# Nanobody design against a coiled coil domain-containing protein from Saprospirales bacterium

Target: MQTAQTEADTEAQLVANTEEWQAFRNETEARIKVNEARIAELKVKMKKSGKSMDALYADKINALEQKNKDLKTRMDNYEQNKTEWQAFKREFNRDMDELGQALKDFSVDNKN

Starting nanobody (both chains are numbered sequentially): EVQLVESGGGLVQAGGSLRLSCVASGIGANLDVAAWYRQPPGNERDWVATIYRDFTDYADSVKGRFTVSRDNAKNTLYLQMNSLEPEDTATYYCWDSDNRIWGQGTLVTVSS

A model of the two together, with the target as the first chain:
């Protein structure tokens, strides 16, 4: 029973994974765009706070922006190959959630 | 349960205008961070516009023609579409970032 379930990568499972991928892609694109908006707000707040010249703030914002771009690239690259869906989804969601939290924490920690 | 309902779609001639609405309802419903997407027939869902607090951003293809806005008292997101072109034909979807949900869509058809 366990072996049959493990090896039951049936056509039905492949179809379900394709539909899951499309829903994931749509949601992920929306989350990436929201992250871009949050980053843009942080850049405006940094400029208004008079800390716009602080290289440490600029470096941190740029690092978060790069992480967002890297997630977009990983999604695009996965679309080309579509292997190891469950592992990809788990790791991608973990990194996406961590980025979202880092953007929220950055805004709270910078009370300007 | 949170629901999003889009309305205002229809048939319009090229050069015309439409105003789409997206009403959020249910416990926990909000449109604090929201977006419009569109899916042309037979194509992938494409980003149109994002609203995040006081920031708005638009896809290059709609800049200057489309305006996103929000009425928090009505829990309603709007998309004003001017100078419509046949390539704007699509099902338009509202996205609620906090609840990570899509509406059911409203069809816009722009005739040449």
């Amino acid at each position: 029973m366990q072996t049959a379930q493990t090896e039951a990568d049936t056509e039905a499972q492949l179809v379900a994974n394709t539909e899951e991928w499309q829903a994931f892609r749509n949601e992920t694109e929306a989350r990436i765009k929201v992250n871009e908006a949050r980053i843009a707000e942080l850049k405006v707040k940094m400029k208004k706070s008079g800390k716009s010249m602080d290289a440490l703030y600029a470096d941190k914002i740029n690092a978060l922006e790069q992480k967002n771009k890297d997630l977009k690239t990983r999604m695009d690259n996965y679309e080309q190959n579509k292997t190891e869906w469950q592992a990809f989804k788990r790791e991608f969601n973990r990194d996406m959630d961590e980025l979202g939290q880092a953007l929220k924490d950055f805004s709270v920690d910078n009370k300007n | 349960e949170v629901q999003l309902v889009e309305s205002g779609g229809g048939l319009v001639q090229a050069g015309g205008s439409l105003r789409l609405s997206c009403v959020a309802s249910g416990i926990g419903a909000n449109l604090d961070v929201a977006a419009w997407y569109r899916q042309p027939p037979g194509n992938e869902r494409d980003w149109v516009a994002t609203i995040y607090r006081d920031f708005t951003d638009y896809a290059d293809s709609v800049k200057g023609r489309f305006t996103v806005s929000r009425d928090n008292a009505k829990n309603t997101l709007y998309l004003q579409m001017n100078s419509l072109e046949p390539e704007d034909t699509a099902t338009y979807y509202c996205w609620d970032s906090d609840n990570r949900i899509w509406g059911q869509g409203t069809l816009v058809t722009v005739s040449s």

All structures and effects on binding described here are computational predictions, not measurements.

## Design 1

The starting nanobody is the first template, the best design so far, and receives Y52R and R100F. In CDR2, Tyr52 packs against the target's Ala37, Arg38 and Glu41, hydrogen bonding to the last. In CDR3, Arg100 forms a salt bridge with target Glu27, close to the like-charged Arg31.

The design ranks far lower and has no reliable binding pose. A new positive charge near target Arg38 may be unfavorable, but either mutation could be responsible.

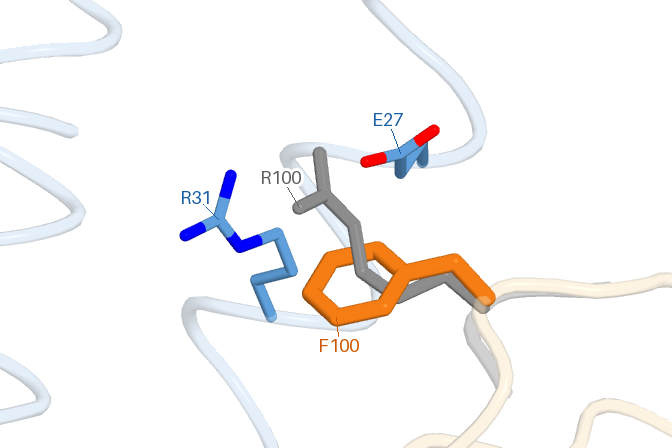
R100F overlaid on the template's pose near Glu27 and Arg31, with the old side chain gray, the new one orange and target residues blue. Only one of the repeated predictions is pictured each time, with dashes for its possible hydrogen bonds; a bond that most other predictions lack is treated as absent in the text.

## Design 2

V33Y enlarges a CDR1 residue resting on target Val34, while R100A shortens the partner of target Glu27. The pair is predicted to diminish binding sharply. No pose is dependable, though tyrosine could plausibly crowd a space that suits valine.

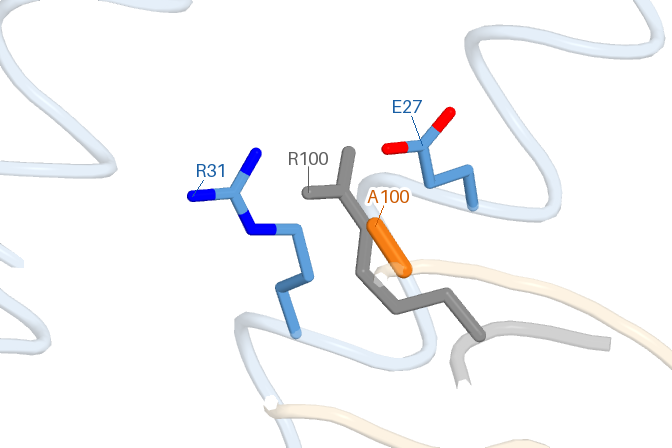
R100A beside target Glu27 and Arg31.

## Design 3

Y52K replaces the ring lying against target Ala37 and Arg38, and F55M alters a CDR2 residue that grazes target Ala40. This is a much poorer predicted binder, with uncertain placement. Lysine, like arginine, may be repelled by Arg38.

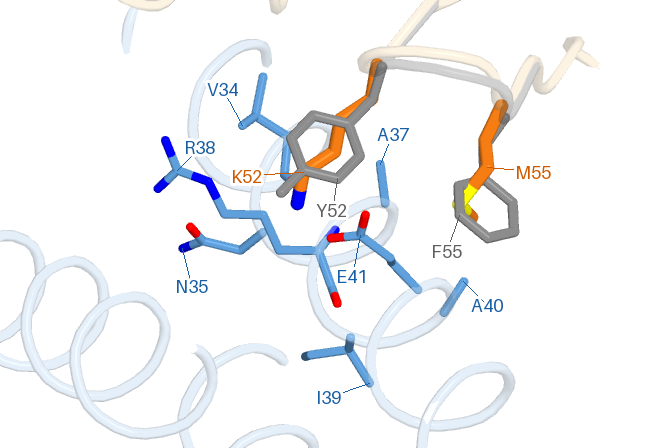
Y52K and F55M overlaid on the template's pose near target Ala37, Arg38, Ala40 and Glu41.

## Design 4

T50D and R53D add two acids to CDR2. Thr50 lightly touches target Lys33 and Ala37; Arg53 forms a salt bridge with target Glu41, near Lys45. A large predicted loss follows. The pose is unresolved, but Asp53 would face Glu41 with the same charge, a likely penalty.

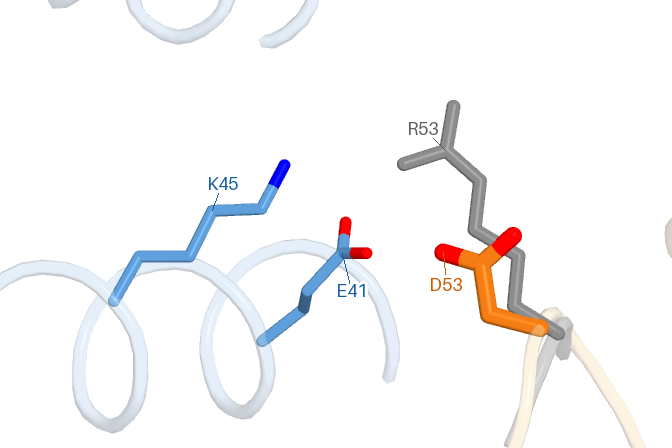
R53D overlaid on the template's pose near target Glu41 and Lys45.

## Design 5

Y52F and R53G remove the groups that bond to target Glu41. F55Y adds a hydroxyl near target Ala40, and R100K changes the base facing target Glu27. The design ranks lower, without a trustworthy pose. Stripping Glu41 of both polar partners may contribute.

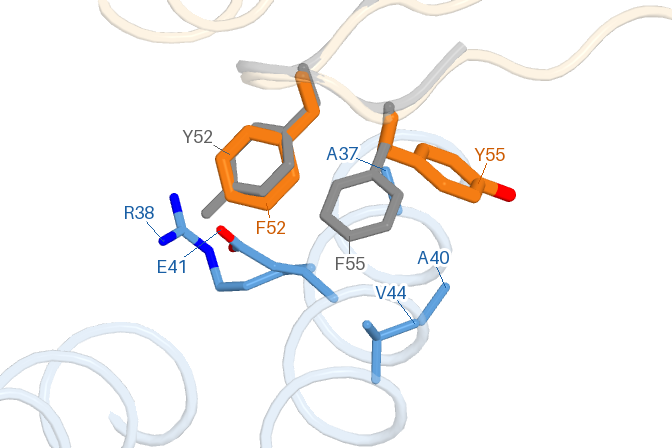
Y52F and F55Y near target Ala37, Arg38, Ala40 and Glu41.

## Design 6

Y52R, at the contact with target Ala37, Arg38 and Glu41, is now paired with R100K opposite target Glu27. Together they are predicted to weaken binding greatly, and no clear pose emerges. Position 100 stays positive this time, which adds to the suspicion about Arg52.

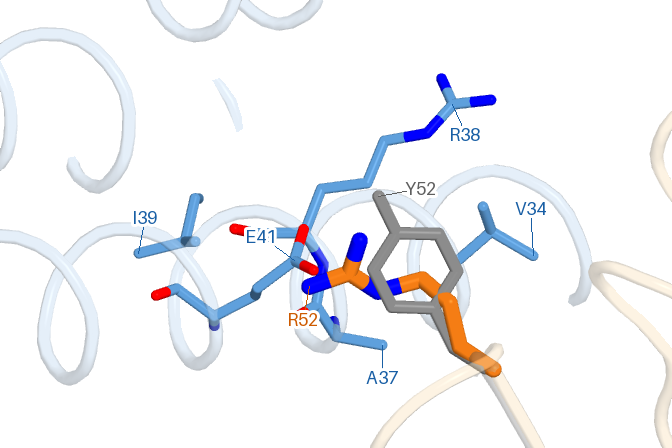
Y52R overlaid on the template's pose near target Ala37, Arg38 and Glu41.

## Design 7

Y52F and F55V trim the side chains at target Glu41 and Ala40. In CDR3, S97E lengthens a residue that brushes target Val34, and R100K alters the partner of target Glu27. The combination ranks far lower. With no credible pose, the cause cannot be assigned.

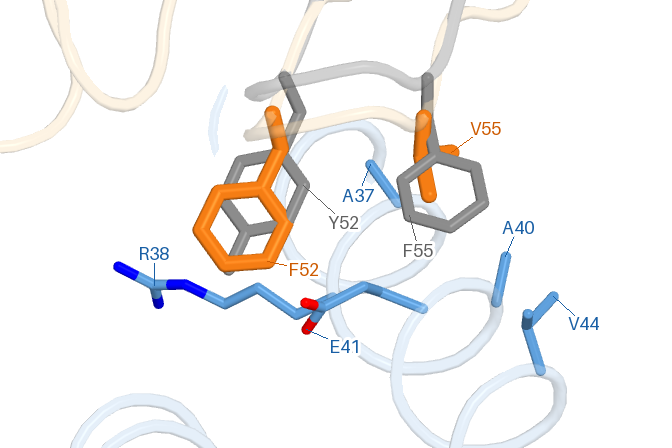
Y52F and F55V beside target Ala37, Arg38, Ala40 and Glu41.

## Design 8

Y52D and F55S exchange the rings over target Ala37, Arg38 and Ala40 for small polar groups. The result is a poorer predicted binder of uncertain orientation. Although aspartate could attract Arg38, neither new residue offers much nonpolar surface to cover the alanines.

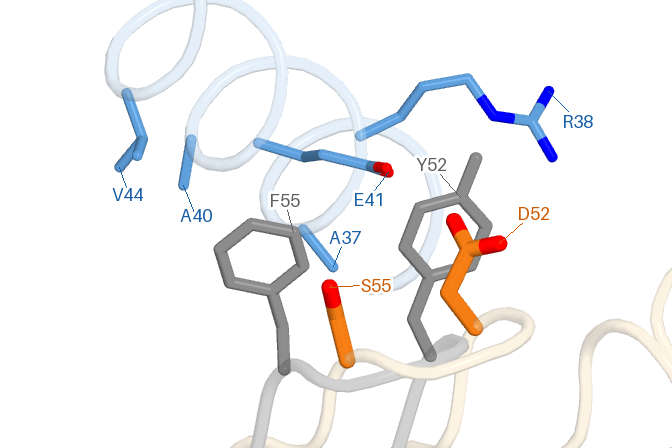
Y52D and F55S near target Ala37, Arg38, Ala40 and Glu41.

## Design 9

Y52N puts a short amide in place of the ring on target Ala37 and Arg38, and R100V removes the charge facing target Glu27. The predicted loss is large. No convincing pose remains; asparagine may be too small and polar for this patch.

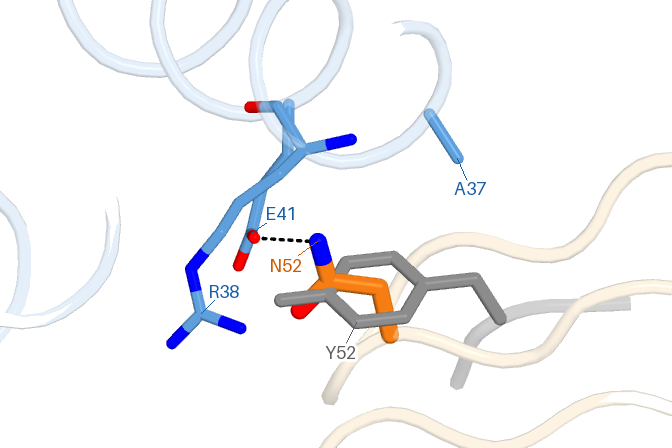
Y52N beside target Ala37, Arg38 and Glu41.

## Design 10

V33P changes the contact with target Val34, Y52R and R53Q change both partners of target Glu41, and F55Y changes the ring near target Ala40. The design falls far below the template in rank and cannot be placed reliably. Proline may distort CDR1, and moving the positive charge to position 52 may misplace it.

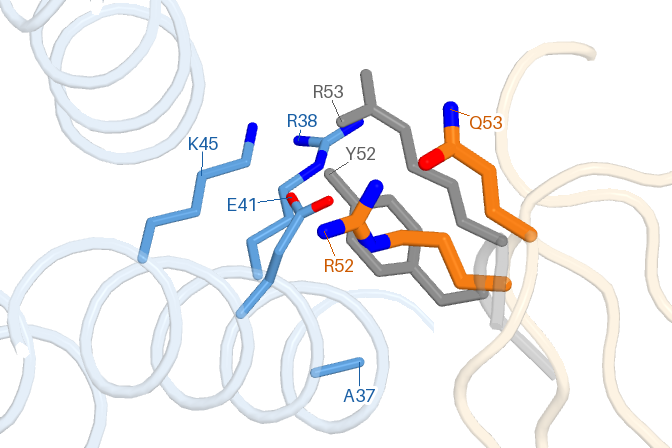
Y52R and R53Q overlaid on the template's pose near target Arg38, Glu41 and Lys45.

## Design 11

Y52R and F55N replace the rings by target Arg38 and Ala40. W95F shrinks a CDR3 residue packed on target Glu27 and Ala30, and S97I adds bulk near target Val34. These mutations are predicted to diminish binding severely, leaving the pose in doubt. Reduced cover over Ala30 could add to any penalty from Arg52.

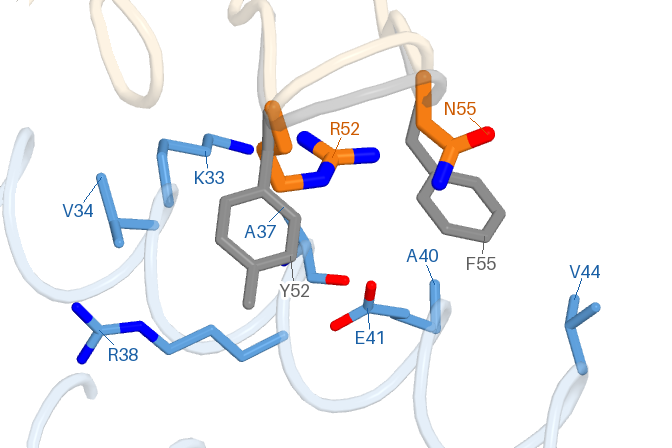
Y52R and F55N overlaid on the template's pose near target Ala37, Arg38, Ala40 and Glu41.

## Design 12

F55G deletes the side chain that skims target Ala40, and R100K swaps the base paired with target Glu27. The design is a far poorer predicted binder, with no settled pose. The original contacts do not explain so large a drop, though glycine may loosen CDR2.

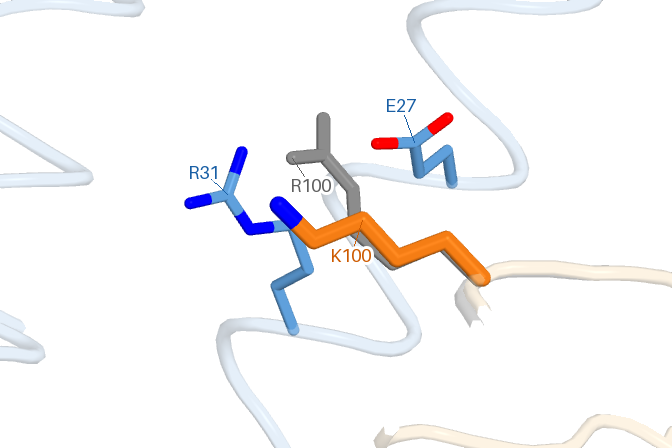
R100K overlaid on the template's pose near target Glu27 and Arg31.

## Design 13

Y52I and R53D replace the residues bonded to target Glu41, F55P alters the loop near target Ala40, and R100Y places a ring by target Glu27. This set ranks much lower. Its pose is unreliable, but charge reversal opposite Glu41 is again a suspect, as is proline's constraint on the backbone.

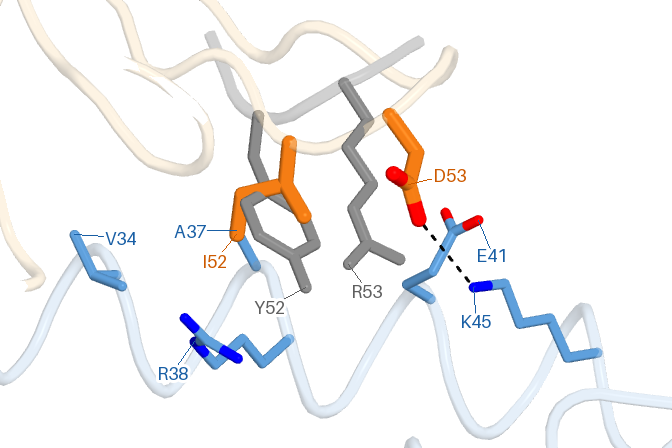
Y52I and R53D near target Ala37, Arg38, Glu41 and Lys45.

## Design 14

Y52M and R53N change the partners of target Glu41, while F55V and S97L change light contacts with target Ala40 and Val34. Predicted binding weakens markedly, and the placement is ambiguous. Asn53 cannot form the salt bridge with Glu41, which may be part of the cost.

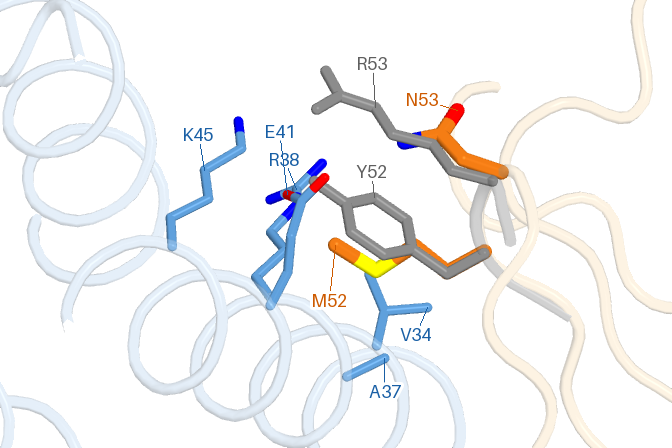
Y52M and R53N overlaid on the template's pose near target Arg38, Glu41 and Lys45.

## Design 15

Y52I replaces the ring on target Ala37, Arg38 and Glu41, and S97E extends the serine that brushes target Val34. The pair is predicted to boost binding greatly, and this design becomes the template.

Ile52 keeps the packing on Ala37 and Arg38 without the hydrogen bond to Glu41. Glu97 packs against target Arg31 and Val34, where its charge probably complements the arginine. Binder Thr50 settles onto Ala37, while binder Arg100 trades its salt bridge with target Glu27 for one with target Asp97.

Neither the old hydrogen bond nor the Glu27 bridge is therefore essential in the model. Both mutations appeared separately in designs that ranked lower, so their context seems to matter.

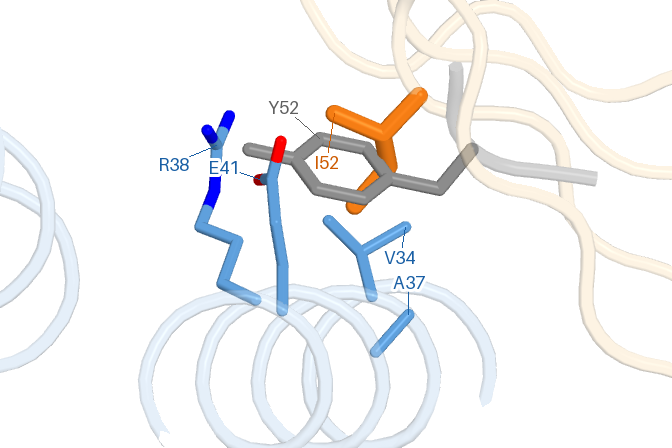
Y52I beside target Val34, Ala37, Arg38 and Glu41.

## Design 16

D57I changes a CDR2 residue with no stable target contact. R100K replaces the arginine that lies against target Arg31 and pairs with target Asp97. Predicted binding is essentially unchanged, and the template is kept.

Ile57 just reaches target Ala37 and Ala40, while Lys100 lacks the salt bridge. Binder Phe55 also loses its packing on Ala37, and binder Glu97 its packing on Arg31. Small effects may cancel, and lysine at 100 appears tolerable in this setting.

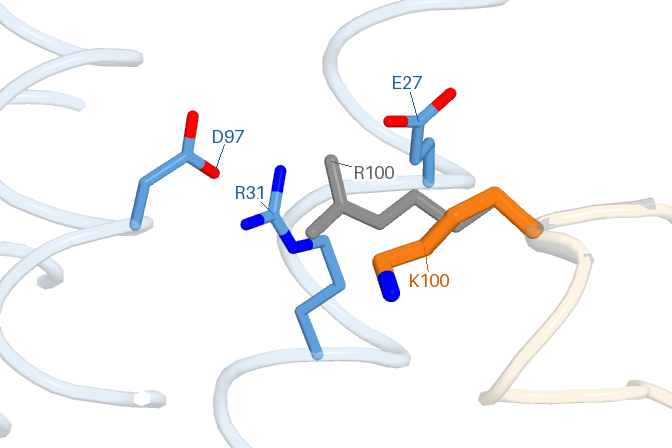
R100K near target Glu27, Arg31 and Asp97.

## Design 17

V33A shortens the residue on target Val34, and I52Y restores tyrosine over target Ala37 and Arg38. F55V shrinks a ring that now packs on target Ala37, Ala40 and Glu41, and D57I replaces the unengaged aspartate. The design is a better predicted binder and becomes the template.

Ala33 only grazes Val34, while Tyr52 extends the packing to Glu41. Val55 rests on Ala40 and Glu41, and Ile57 now packs on target Glu36 and Ala37, perhaps using room vacated by the phenylalanine. Binder Tyr37 regains a hydrogen bond to the backbone of target Ala30, and binder Thr50 shifts toward target Lys33. Better nonpolar coverage of the helix is a plausible reason, though no single mutation can be credited.

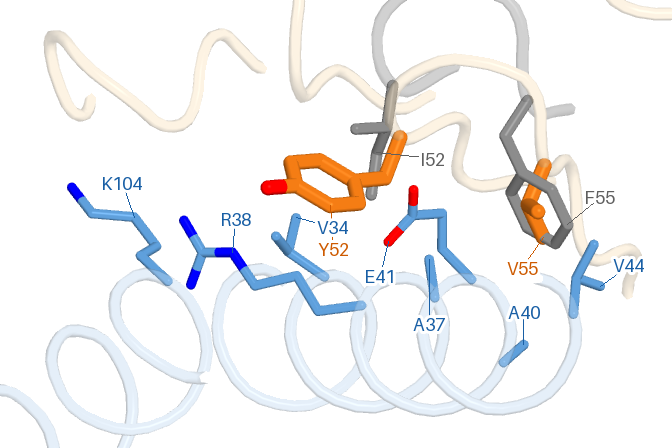
I52Y and F55V near target Ala37, Arg38, Ala40 and Glu41.

## Design 18

T50K lengthens the residue packed on target Lys33 and Val34, and Y52R replaces the ring on target Ala37, Arg38 and Glu41. The design ranks far lower, lacks a dependable pose and is set aside. Both mutations bring positive charge toward basic target residues, so repulsion is a likely cause.

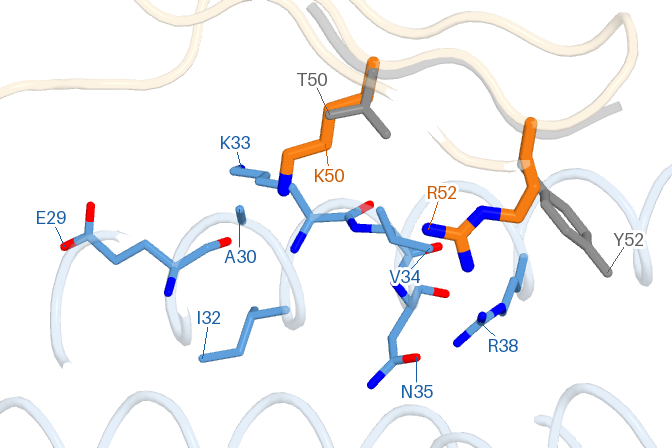
Y52R and T50K overlaid on the template's pose near target Lys33, Val34 and Arg38.

## What the target favors

Design 17 is the best overall. It carries V33A, F55V, D57I and S97E and ranks far above the starting nanobody, although its interface is predicted with only moderate confidence.

Final nanobody: EVQLVESGGGLVQAGGSLRLSCVASGIGANLDAAAWYRQPPGNERDWVATIYRDVTIYADSVKGRFTVSRDNAKNTLYLQMNSLEPEDTATYYCWDEDNRIWGQGTLVTVSS

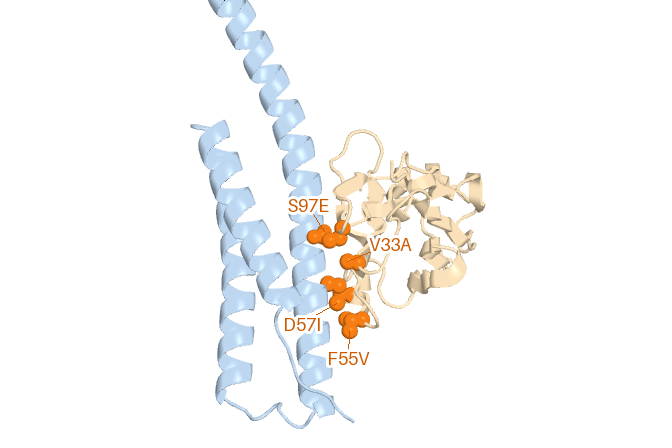
The final complex, with the target pale blue, the binder pale orange and side chains that differ from the start as orange spheres.

The predictions favor covering the target's helical face with nonpolar side chains and matching its charges at the edges. Binder Tyr37, Trp95 and Trp102 gather around target Ala30, and binder Trp47 lies on target Lys33. Binder Glu44 pairs with target Arg25, and binder Arg45 packs on target Asn26. Of these, only Trp95 was varied, so their importance is inferred mainly from the structure.

In CDR2, the predictions favor an uncharged, well-packing tyrosine or isoleucine at 52, over target Ala37 and Arg38. They also favor arginine at 53 for target Glu41, and valine at 55 with isoleucine at 57 around the target's alanines. Small, neutral residues suit binder positions 33 and 50. In CDR3, the preferred combination is glutamate at 97 beside target Arg31, with a positive residue at 100.

Every design with a basic residue at 52, a charge at 50 or a replacement for Arg53 is a poorer predicted binder. Those mutations always came with others, so they are patterns to avoid rather than isolated causes.